Substitutions in a Minibinder Facing a Ubiquitin Mut7-C Domain-Containing Protein

The target is a Ubiquitin Mut7-C domain-containing protein from Bacillota, and the binder is a small helical protein.

Target sequence: MKVEVRVFSGLESYIPGTTFGQIIPVPITEGLTGRELLTKLNIPEDKVHTFLVNGIHKDFAVILNDGDRVSLFPAVAGG

Starting binder sequence: SEKERRIRRIVRRYFNLITSAFVKGEPRKLRRAFKKLEDELAKSDLNESDLQSTYSLLSNKLAKFLEENPSDVEDVMIDLHKTFQSVVKYKRAQ

Computed backbone of the complex, before any changes:
């Protein structure tokens, strides 16, 4: 099972070798949550302001499914 | 407050412009909507906290509207985020 992750606007620094919006295939296990995905990617949860799964705003507690598209954006300012 | 009403007016105006251009499949209109948003925010007295609030409200509305078309949402959200970041960088340089 895997998901397709895209990181934007500075979150690339947490994933070596990735660029703005590059699709990153990430292996997952059944039942993996968005929060656990962030831990797996070494992205601090407090650095992610917008979390989209298949284009839809989701809580980090959501369970991910095979083939899900995950998009991660930070805050635009200050935060 | 007056600031909150101004933010909500901006959110409503640009939600309408962006969704109209998106539904009609008009990429030049979509680019112009983001440019108009950028210009309006840059001329405004909105501080960084206001800009973050405006971004959060507009992105939430757009994500909900676009959930019927998930493959295109990321592109709109990329452009929205870039627009707000550009304004923040501009205001910091003043």
């Amino acid at each position: 099972m895997k998901v397709e992750v895209r990181v934007f606007s500075g979150l690339e620094s947490y994933i070596p070798g990735t660029t703005f919006g590059q699709i990153i295939p990430v292996p997952i296990t059944e039942g993996l949550t968005g929060r656990e995905l962030l831990t797996k990617l070494n992205i601090p949860e407090d650095k992610v302001h917008t979390f989209l799964v298949n284009g839809i705003h989701k809580d980090f507690a959501v369970i991910l499914n095979d083939g899900d598209r995950v998009s991660l954006f930070p805050a635009v300012a200050g935060g | 407050s007056e600031k909150e009403r101004r933010i909500r007016r901006i959110v409503r105006r640009y939600f309408n412009l962006i969704t109209s251009a998106f539904v009609k499949g008009e990429p030049r209109k979509l680019r112009r909507a983001f440019k108009k948003l950028e210009d309006e925010l840059a001329k405004s007295d909105l501080n960084e906290s206001d800009l973050q609030s405006t971004y959060s409200l507009l992105s939430n509305k757009l994500a909900k509207f676009l959930e019927e078309n998930p493959s295109d949402v990321e592109d709109v959200m990329i452009d929205l985020h870039k627009t707000f970041q550009s304004v923040v960088k501009y205001k910091r340089a003043q």

Every structure and every effect on binding described here was computed, taken from how a structure prediction model scored the interface, and none was measured.

The first variant carried N60W + E67A + P70A + E74K in the binder. It was predicted to be a far weaker hit than the best design so far, which was still the starting binder. There, Asn60 on helix 3 made only marginal contact with target His57, Glu67 on the same helix lay against Ile56, and Pro70, in the loop before helix 4, skirted Asn54. Glu74 on helix 4 formed a salt bridge with target Arg69 and a hydrogen bond to Ser71. The variant's placement was too uncertain for new contacts to be read. Lysine would set a positive charge against Arg69, a likely contributor, but the edits were not separated.

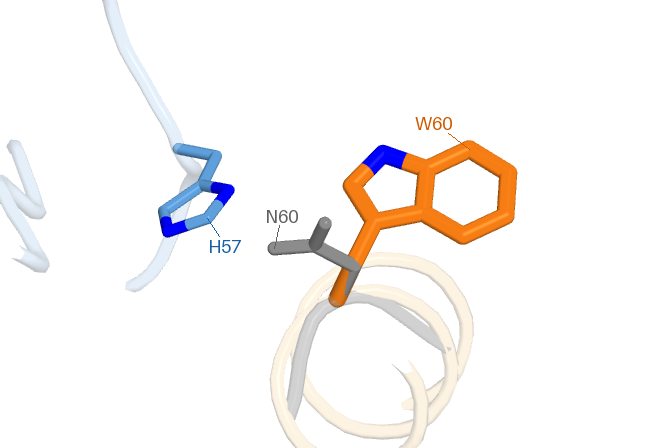
Close-up of N60W laid onto the earlier design's pose, with the old side chain in gray, the new one in orange and target His57 in blue. The close-ups each come from a single predicted structure, whose polar contacts are dashed; the text goes by what most predictions agree on, which may be fewer bonds.

The next variant combined E48Y + E67R + E74Q + R92G. Set against the best design so far, it was modelled as worse. In the starting binder, Glu48 on helix 3 rested on target Ala77, Glu67 on Ile56, and Arg92, near the end of helix 4, came only loosely near Gly78. Glu74 held its salt bridge to Arg69. Glutamine is close to glutamate in size but uncharged, so it could not keep that salt bridge, which may explain part of the loss. The model gave no dependable view of the replacements, and the share of each edit stayed unknown.

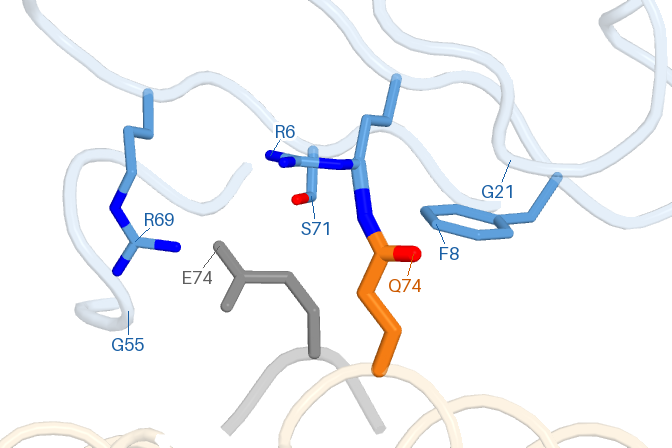
Close-up of E74Q in the binder, with target residues Arg6, Phe8, Gly21, Gly55, Arg69 and Ser71.

Another variant changed the binder by E48D + Q52E + P70A + E74D. The predicted consequence for binding was impairment. Gln52, on helix 3, had been a busy residue: it hydrogen-bonded to target His49, its side chain also bonded to the backbone of Val76 and Ala77, and it lay against Ala75 and Val76. The edits to Glu48 and Glu74 kept the negative charge on a shorter side chain, so reach may have mattered as well as charge. That remains a guess, since the new contacts could not be read with any assurance.

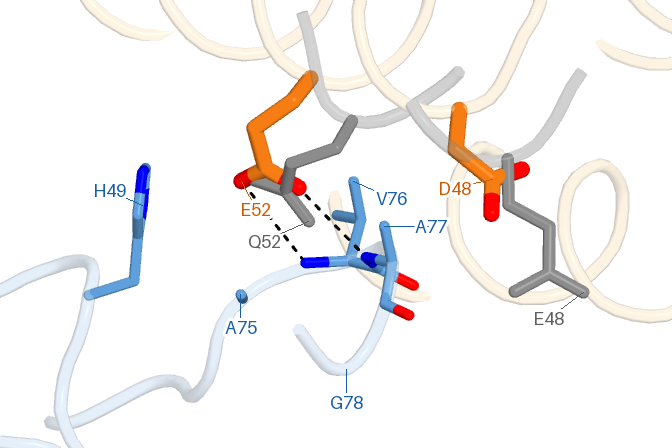
Close-up of Q52E and E48D in the binder, with target residues His49, Ala75, Val76, Ala77 and Gly78.

With the single edit Q85K, the binder was expected to rank alongside the best design so far. Gln85 sits on helix 4, where it had only brushed target Ser9 and Val76. Lys85 settled more firmly against Val76. The added contact brought no clear predicted gain, perhaps because Val76 is nonpolar and offers nothing for lysine's charge to pair with. The starting binder remained the reference.

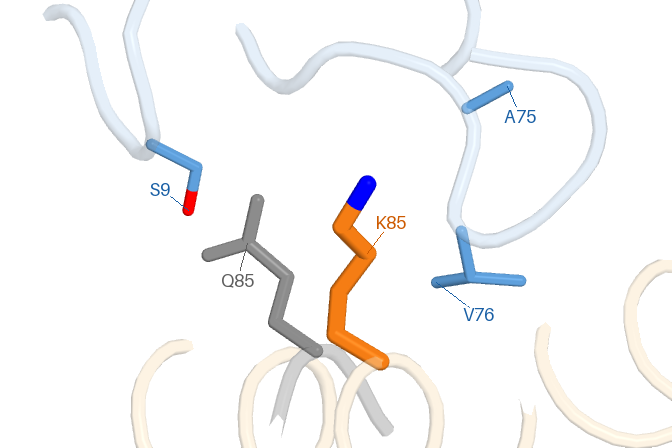
Close-up of Q85K in the binder, with target residues Ser9, Ala75 and Val76.

The variant E48A + L51V + Q52G + E74R came next, and its consequence was weakened binding, as predicted. Leu51 on helix 3 had grazed target Val76, while Glu48, Gln52 and Glu74 had made the contacts already described. Glycine has no side chain with which to replace the hydrogen bonds of Gln52, and arginine at 74 would face Arg69 with like charge. Either change could have hurt. The edits came together, and the variant's own contacts were not reliably predicted.

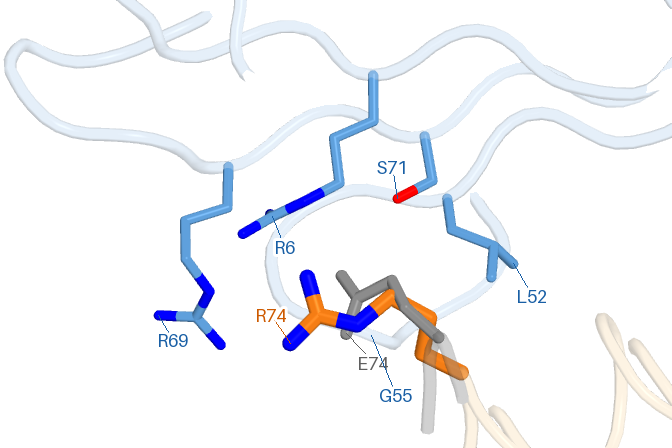
Close-up of E74R in the binder, with target residues Arg6, Leu52, Gly55, Arg69 and Ser71.

The binder was then given F65H + S71I + V73H + Q85K. Its predicted affinity was increased relative to the best design so far, and all four edits were carried forward. Residue 65, on helix 3, had no steady target contact before or after. In the loop, Ser71 had none either, while Ile71 lightly touched target Gly55 and Ile56. Val73 had rested on Gly55. His73 paired backbone to backbone with Gly55, and its side chain hydrogen-bonded to that residue's backbone and lay against Gly55 and Ile56. Elsewhere, Ala63 met His57 and Asp72 formed a salt bridge with Arg69. A polar histidine, able to hydrogen-bond where valine could not, may have helped. Q85K alone had made little difference, but the other three edits were not separated.

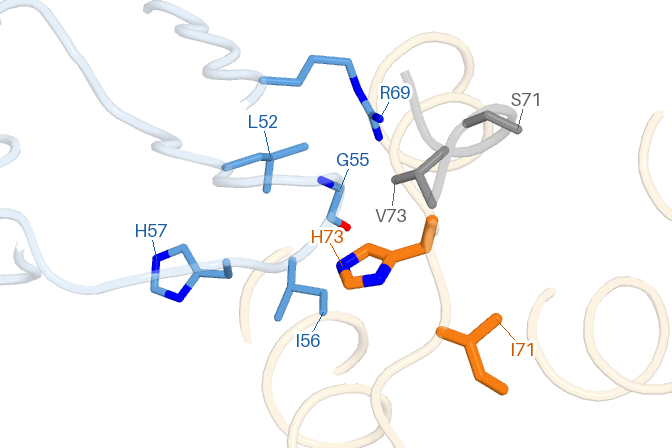
Close-up of V73H and S71I in the binder, with target residues Leu52, Gly55, Ile56, His57 and Arg69.

On this new background, the variant E74R + K85Q was modelled as a much weaker hit than the best design so far. Glu74 now formed salt bridges with both Arg6 and Arg69 of the target, hydrogen-bonded to Ser71 and lay against Leu52 and Arg69. Lys85 rested on Val76. Arginine would bring a positive charge to a place already holding two, which probably weighed more than the edit at 85, where glutamine and lysine had earlier ranked alike. The contacts of the variant itself were too unsure to confirm this.

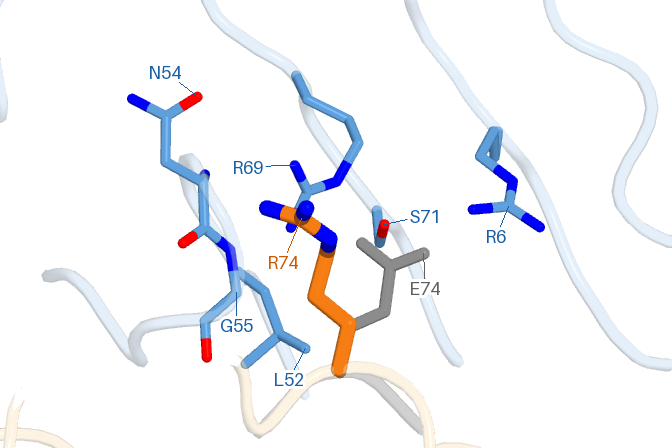
Close-up of E74R laid onto the earlier design's pose, with target residues Arg6, Leu52, Asn54, Gly55, Arg69 and Ser71.

The variant Q52G + D72F + H81F + F84K was compared with the same reference and was computed to be far worse. Gln52 had held the backbone of target Val76 and Ala77, and Asp72, in the loop, had its salt bridge with Arg69. His81 on helix 4 had covered Phe73, Pro74 and Val76, and Phe84, further along that helix, had lain against Val76. Phenylalanine at 72 cannot form a salt bridge, and lysine at 84 puts a charge beside a nonpolar valine, so polarity was mismatched in more than one place. No single edit can be blamed.

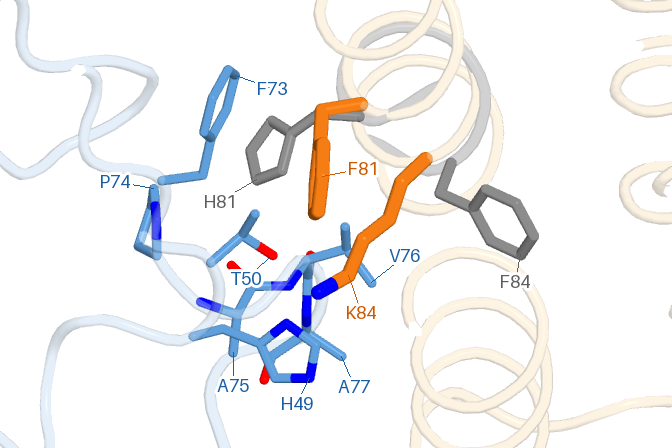
Close-up of H81F and F84K laid onto the earlier design's pose, with target residues His49, Thr50, Phe73, Pro74, Ala75, Val76 and Ala77.

The binder was next changed by Q52R + Y55W + D72E + E74G. What followed for predicted binding was severe impairment. Tyr55, on helix 3, had lain against target His49 and Val76 and hydrogen-bonded to Thr50. Gln52, Asp72 and Glu74 had held the polar contacts described above. Glycine at 74 removed a charged side chain facing Arg6 and Arg69, a plausible source of loss. The effects of the bulkier tryptophan and the longer glutamate could not be told apart from it, and the model was unsure where the variant sat.

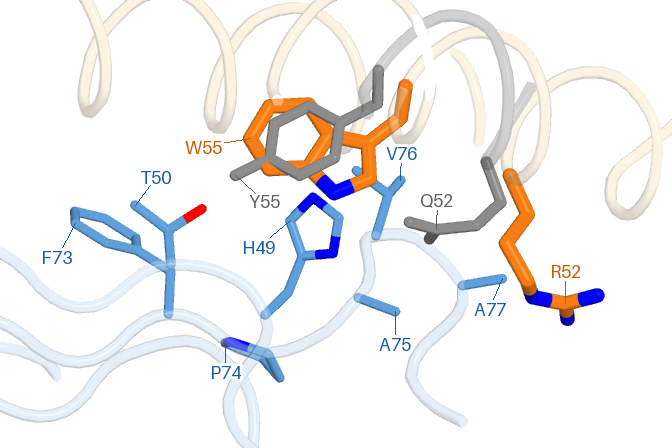
Close-up of Y55W and Q52R in the binder, with target residues His49, Thr50, Phe73, Pro74, Ala75, Val76 and Ala77.

With H81F alone, the binder was predicted to rank about level with the best design so far. Phe81 kept the contacts of His81 with target Phe73, Pro74 and Val76 and added Ser9. In exchange, Tyr55 lost its hydrogen bond to Thr50, and Glu74 no longer lay against Arg69. One aromatic ring had replaced another, and the gains and losses may have roughly cancelled. The edit was not carried forward.

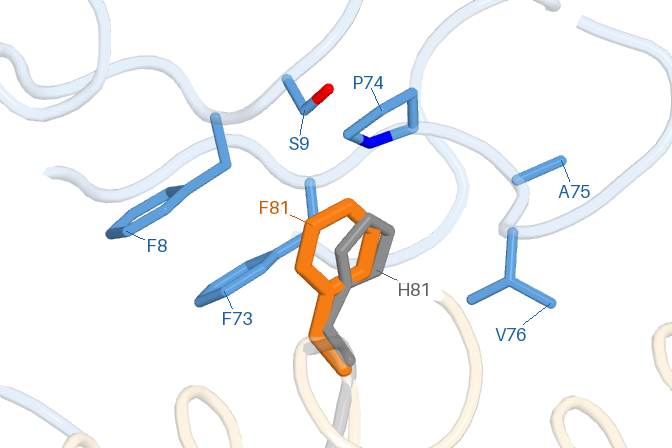
Close-up of H81F in the binder, with target residues Phe8, Ser9, Phe73, Pro74, Ala75 and Val76.

The variant E74W + V88L followed, with predicted affinity greatly decreased relative to the best design so far. Val88, towards the end of helix 4, had only lightly touched target Val76 and Ala77. Glu74 had its salt bridges to Arg6 and Arg69, and uncharged tryptophan could not have kept them, which is the likelier cause. Leucine at 88 was not tested apart from it, and the new contacts were not clearly resolved.

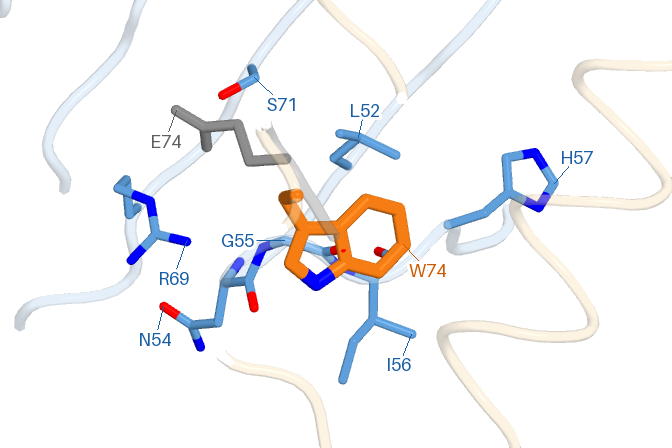
Close-up of E74W laid onto the earlier design's pose, with target residues Leu52, Asn54, Gly55, Ile56, His57, Arg69 and Ser71.

V88F was then made by itself. The binder was expected to be a far weaker hit than the best design so far. Val88 had made no more than glancing contact with target Val76 and Ala77, so little was there to lose. The harm more likely came from what was added: phenylalanine is much larger than valine, and there may have been no room for it. The predicted placement was too doubtful to show this directly.

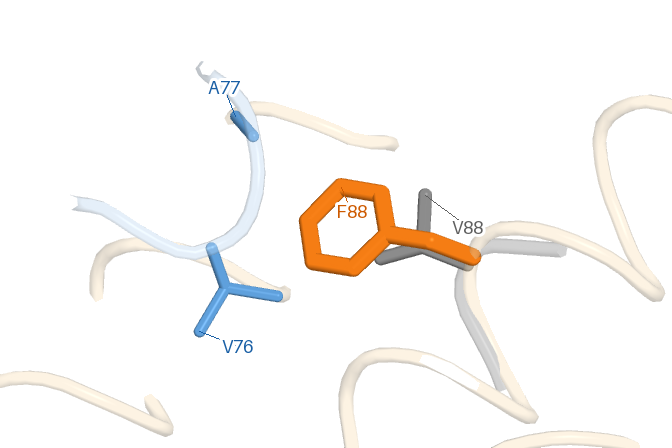
Close-up of V88F in the binder, with target residues Val76 and Ala77.

The variant K82T + F84W was modelled as weaker than the best design so far. Lys82, on helix 4, had lain along target Phe20, and the shorter Thr82 made no steady contact. Trp84 stayed against Val76 as Phe84 had, and Val88 moved onto Ala77. The lost reach at 82 is one possible reason, though the larger ring at 84 was never tested alone.

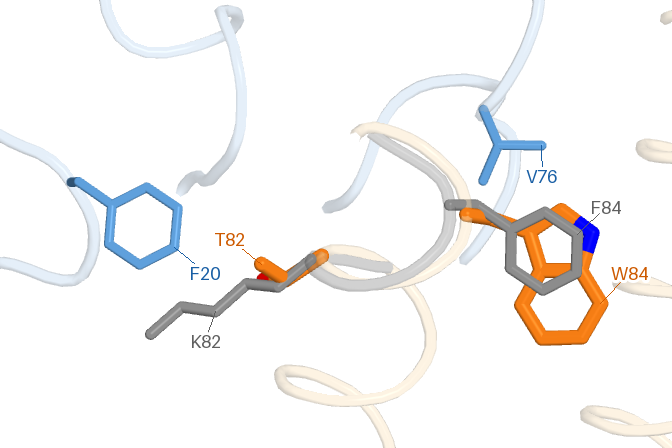
Close-up of F84W and K82T in the binder, with target residues Phe20 and Val76.

E38K + H81L was the next change to the binder. The predicted consequence was strengthened binding, and both edits were carried forward. Residue 38, on helix 2, had no steady target contact before or after. Leu81 touched target Ser9, Phe73 and Pro74, giving up the contact of His81 with Val76. Nearby, Met77 reached Phe73 and Ile78 reached Phe20, while Tyr55 lost its bond to Thr50 and Glu74 its packing against Arg69. Leucine is nonpolar and smaller than phenylalanine, which may suit this greasy surface, although the two edits were made together.

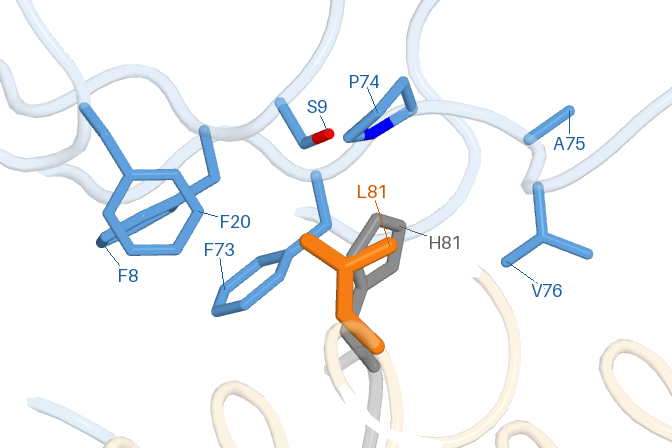
Close-up of H81L in the binder, with target residues Phe8, Ser9, Phe20, Phe73, Pro74, Ala75 and Val76.

The variant L81F tested the same position on the new background, and it was predicted to rank below the best design so far. Phe81 kept the contacts with target Ser9, Phe73 and Pro74 and regained Val76. Glu48 also met Ala77, and His73 lay against Gly55. Yet His73 lost its backbone pairing with Gly55, Glu74 its contact with Leu52, and Met77 its contact with Phe73. The larger ring may have disturbed its neighbours. With residue 38 unchanged here, leucine was favored over phenylalanine on its own account.

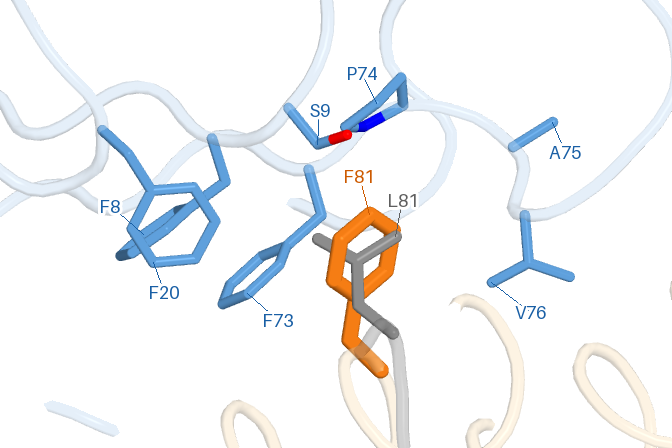
Close-up of L81F in the binder, with target residues Phe8, Ser9, Phe20, Phe73, Pro74, Ala75 and Val76.

P70G was made alone in the loop between helices 3 and 4. Predicted affinity rose by a large margin over the best design so far, and the edit was carried forward. Residue 70 itself hardly changed, grazing target Ile56 both before and after. The differences lay beside it: Asp72 came against Gly55, and the side chain of His73 hydrogen-bonded to the backbone of His57 and lay against that residue. Met77 let go of Leu52. Glycine is smaller than proline and may have let the loop settle closer, but the contacts alone do not prove it.

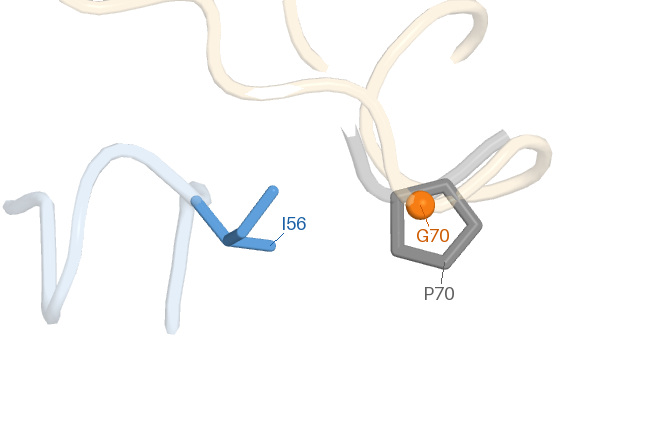
Close-up of P70G in the binder, with target residue Ile56.

With V88I, the binder was computed to be a hit comparable to the best design so far. Ile88 lay more firmly on target Val76 than Val88 had, and Gln52 also touched Val76, while Lys85 lost its contact with Ser9. Isoleucine is only slightly larger than valine and equally nonpolar, which fits the small effect. The edit was not carried forward.

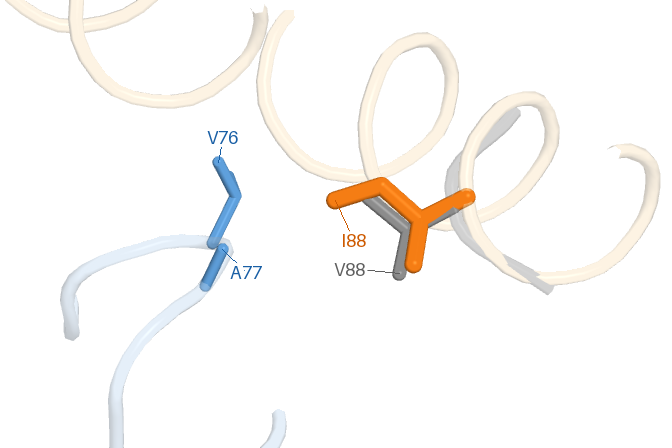
Close-up of V88I in the binder, with target residues Val76 and Ala77.

The overall best was therefore the P70G variant, which differed from the starting binder by E38K + F65H + P70G + S71I + V73H + H81L + Q85K and was predicted to bind far better.

Final binder sequence: SEKERRIRRIVRRYFNLITSAFVKGEPRKLRRAFKKLKDELAKSDLNESDLQSTYSLLSNKLAKHLEENGIDHEDVMIDLLKTFKSVVKYKRAQ

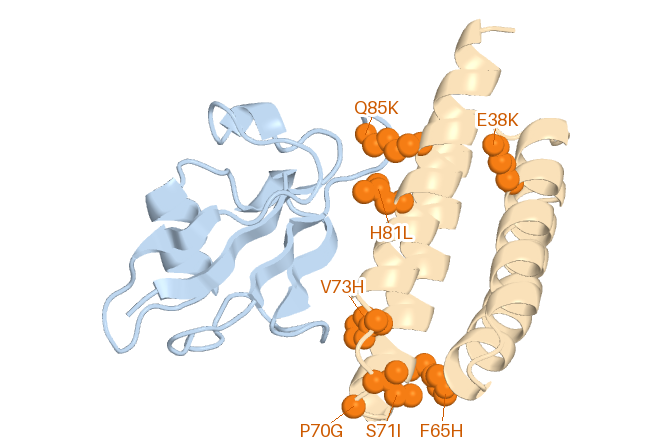
The whole final complex, with the target in pale blue, the binder in pale orange and the side chains that differ from the start as orange spheres.

The predictions favor a binder that meets this target with different chemistry in different places. Arg6 and Arg69 call for acid. Glu74 paired with both in the final model, and Asp72 with Arg69. Every replacement tried at these positions lost, including ones that kept the charge, but always alongside other edits, so the advice to keep them is strong for Glu74 and more tentative for Asp72.

The exposed backbone of the target calls for side chains that can hydrogen-bond. Gln52 served Val76 and Ala77, and His73 served Gly55 and His57. Replacing Gln52 with glycine, glutamate or arginine went with losses, never in isolation. His73 arrived in a favorable group and gained contacts when Pro70 became glycine. That loop edit, tested alone, had the clearest large benefit, so a small residue at 70 is favored over proline; alanine there was tried only in losing combinations.

The nonpolar surface of Phe8, Phe20, Phe73 and Pro74 calls for greasy side chains of moderate size. Ile78 and Met77 lay there unchanged, and leucine at 81 was favored over phenylalanine, which had itself ranked level with histidine. Lys82 covered Phe20 and is best kept, with some doubt. Around His49 and Val76, the aromatic residues Tyr55 and Phe84 are the safer choices, since their replacements lost only in company.

What to avoid is positive charge facing the two arginines, and bulk near the end of helix 4: at 88, valine and isoleucine ranked alike, while phenylalanine was heavily penalized. Position 85 tolerated glutamine or lysine in the starting binder. More contact at one residue was no guarantee of a better prediction, as phenylalanine at 81 showed, so an edit is best judged by what it does to its neighbours as well.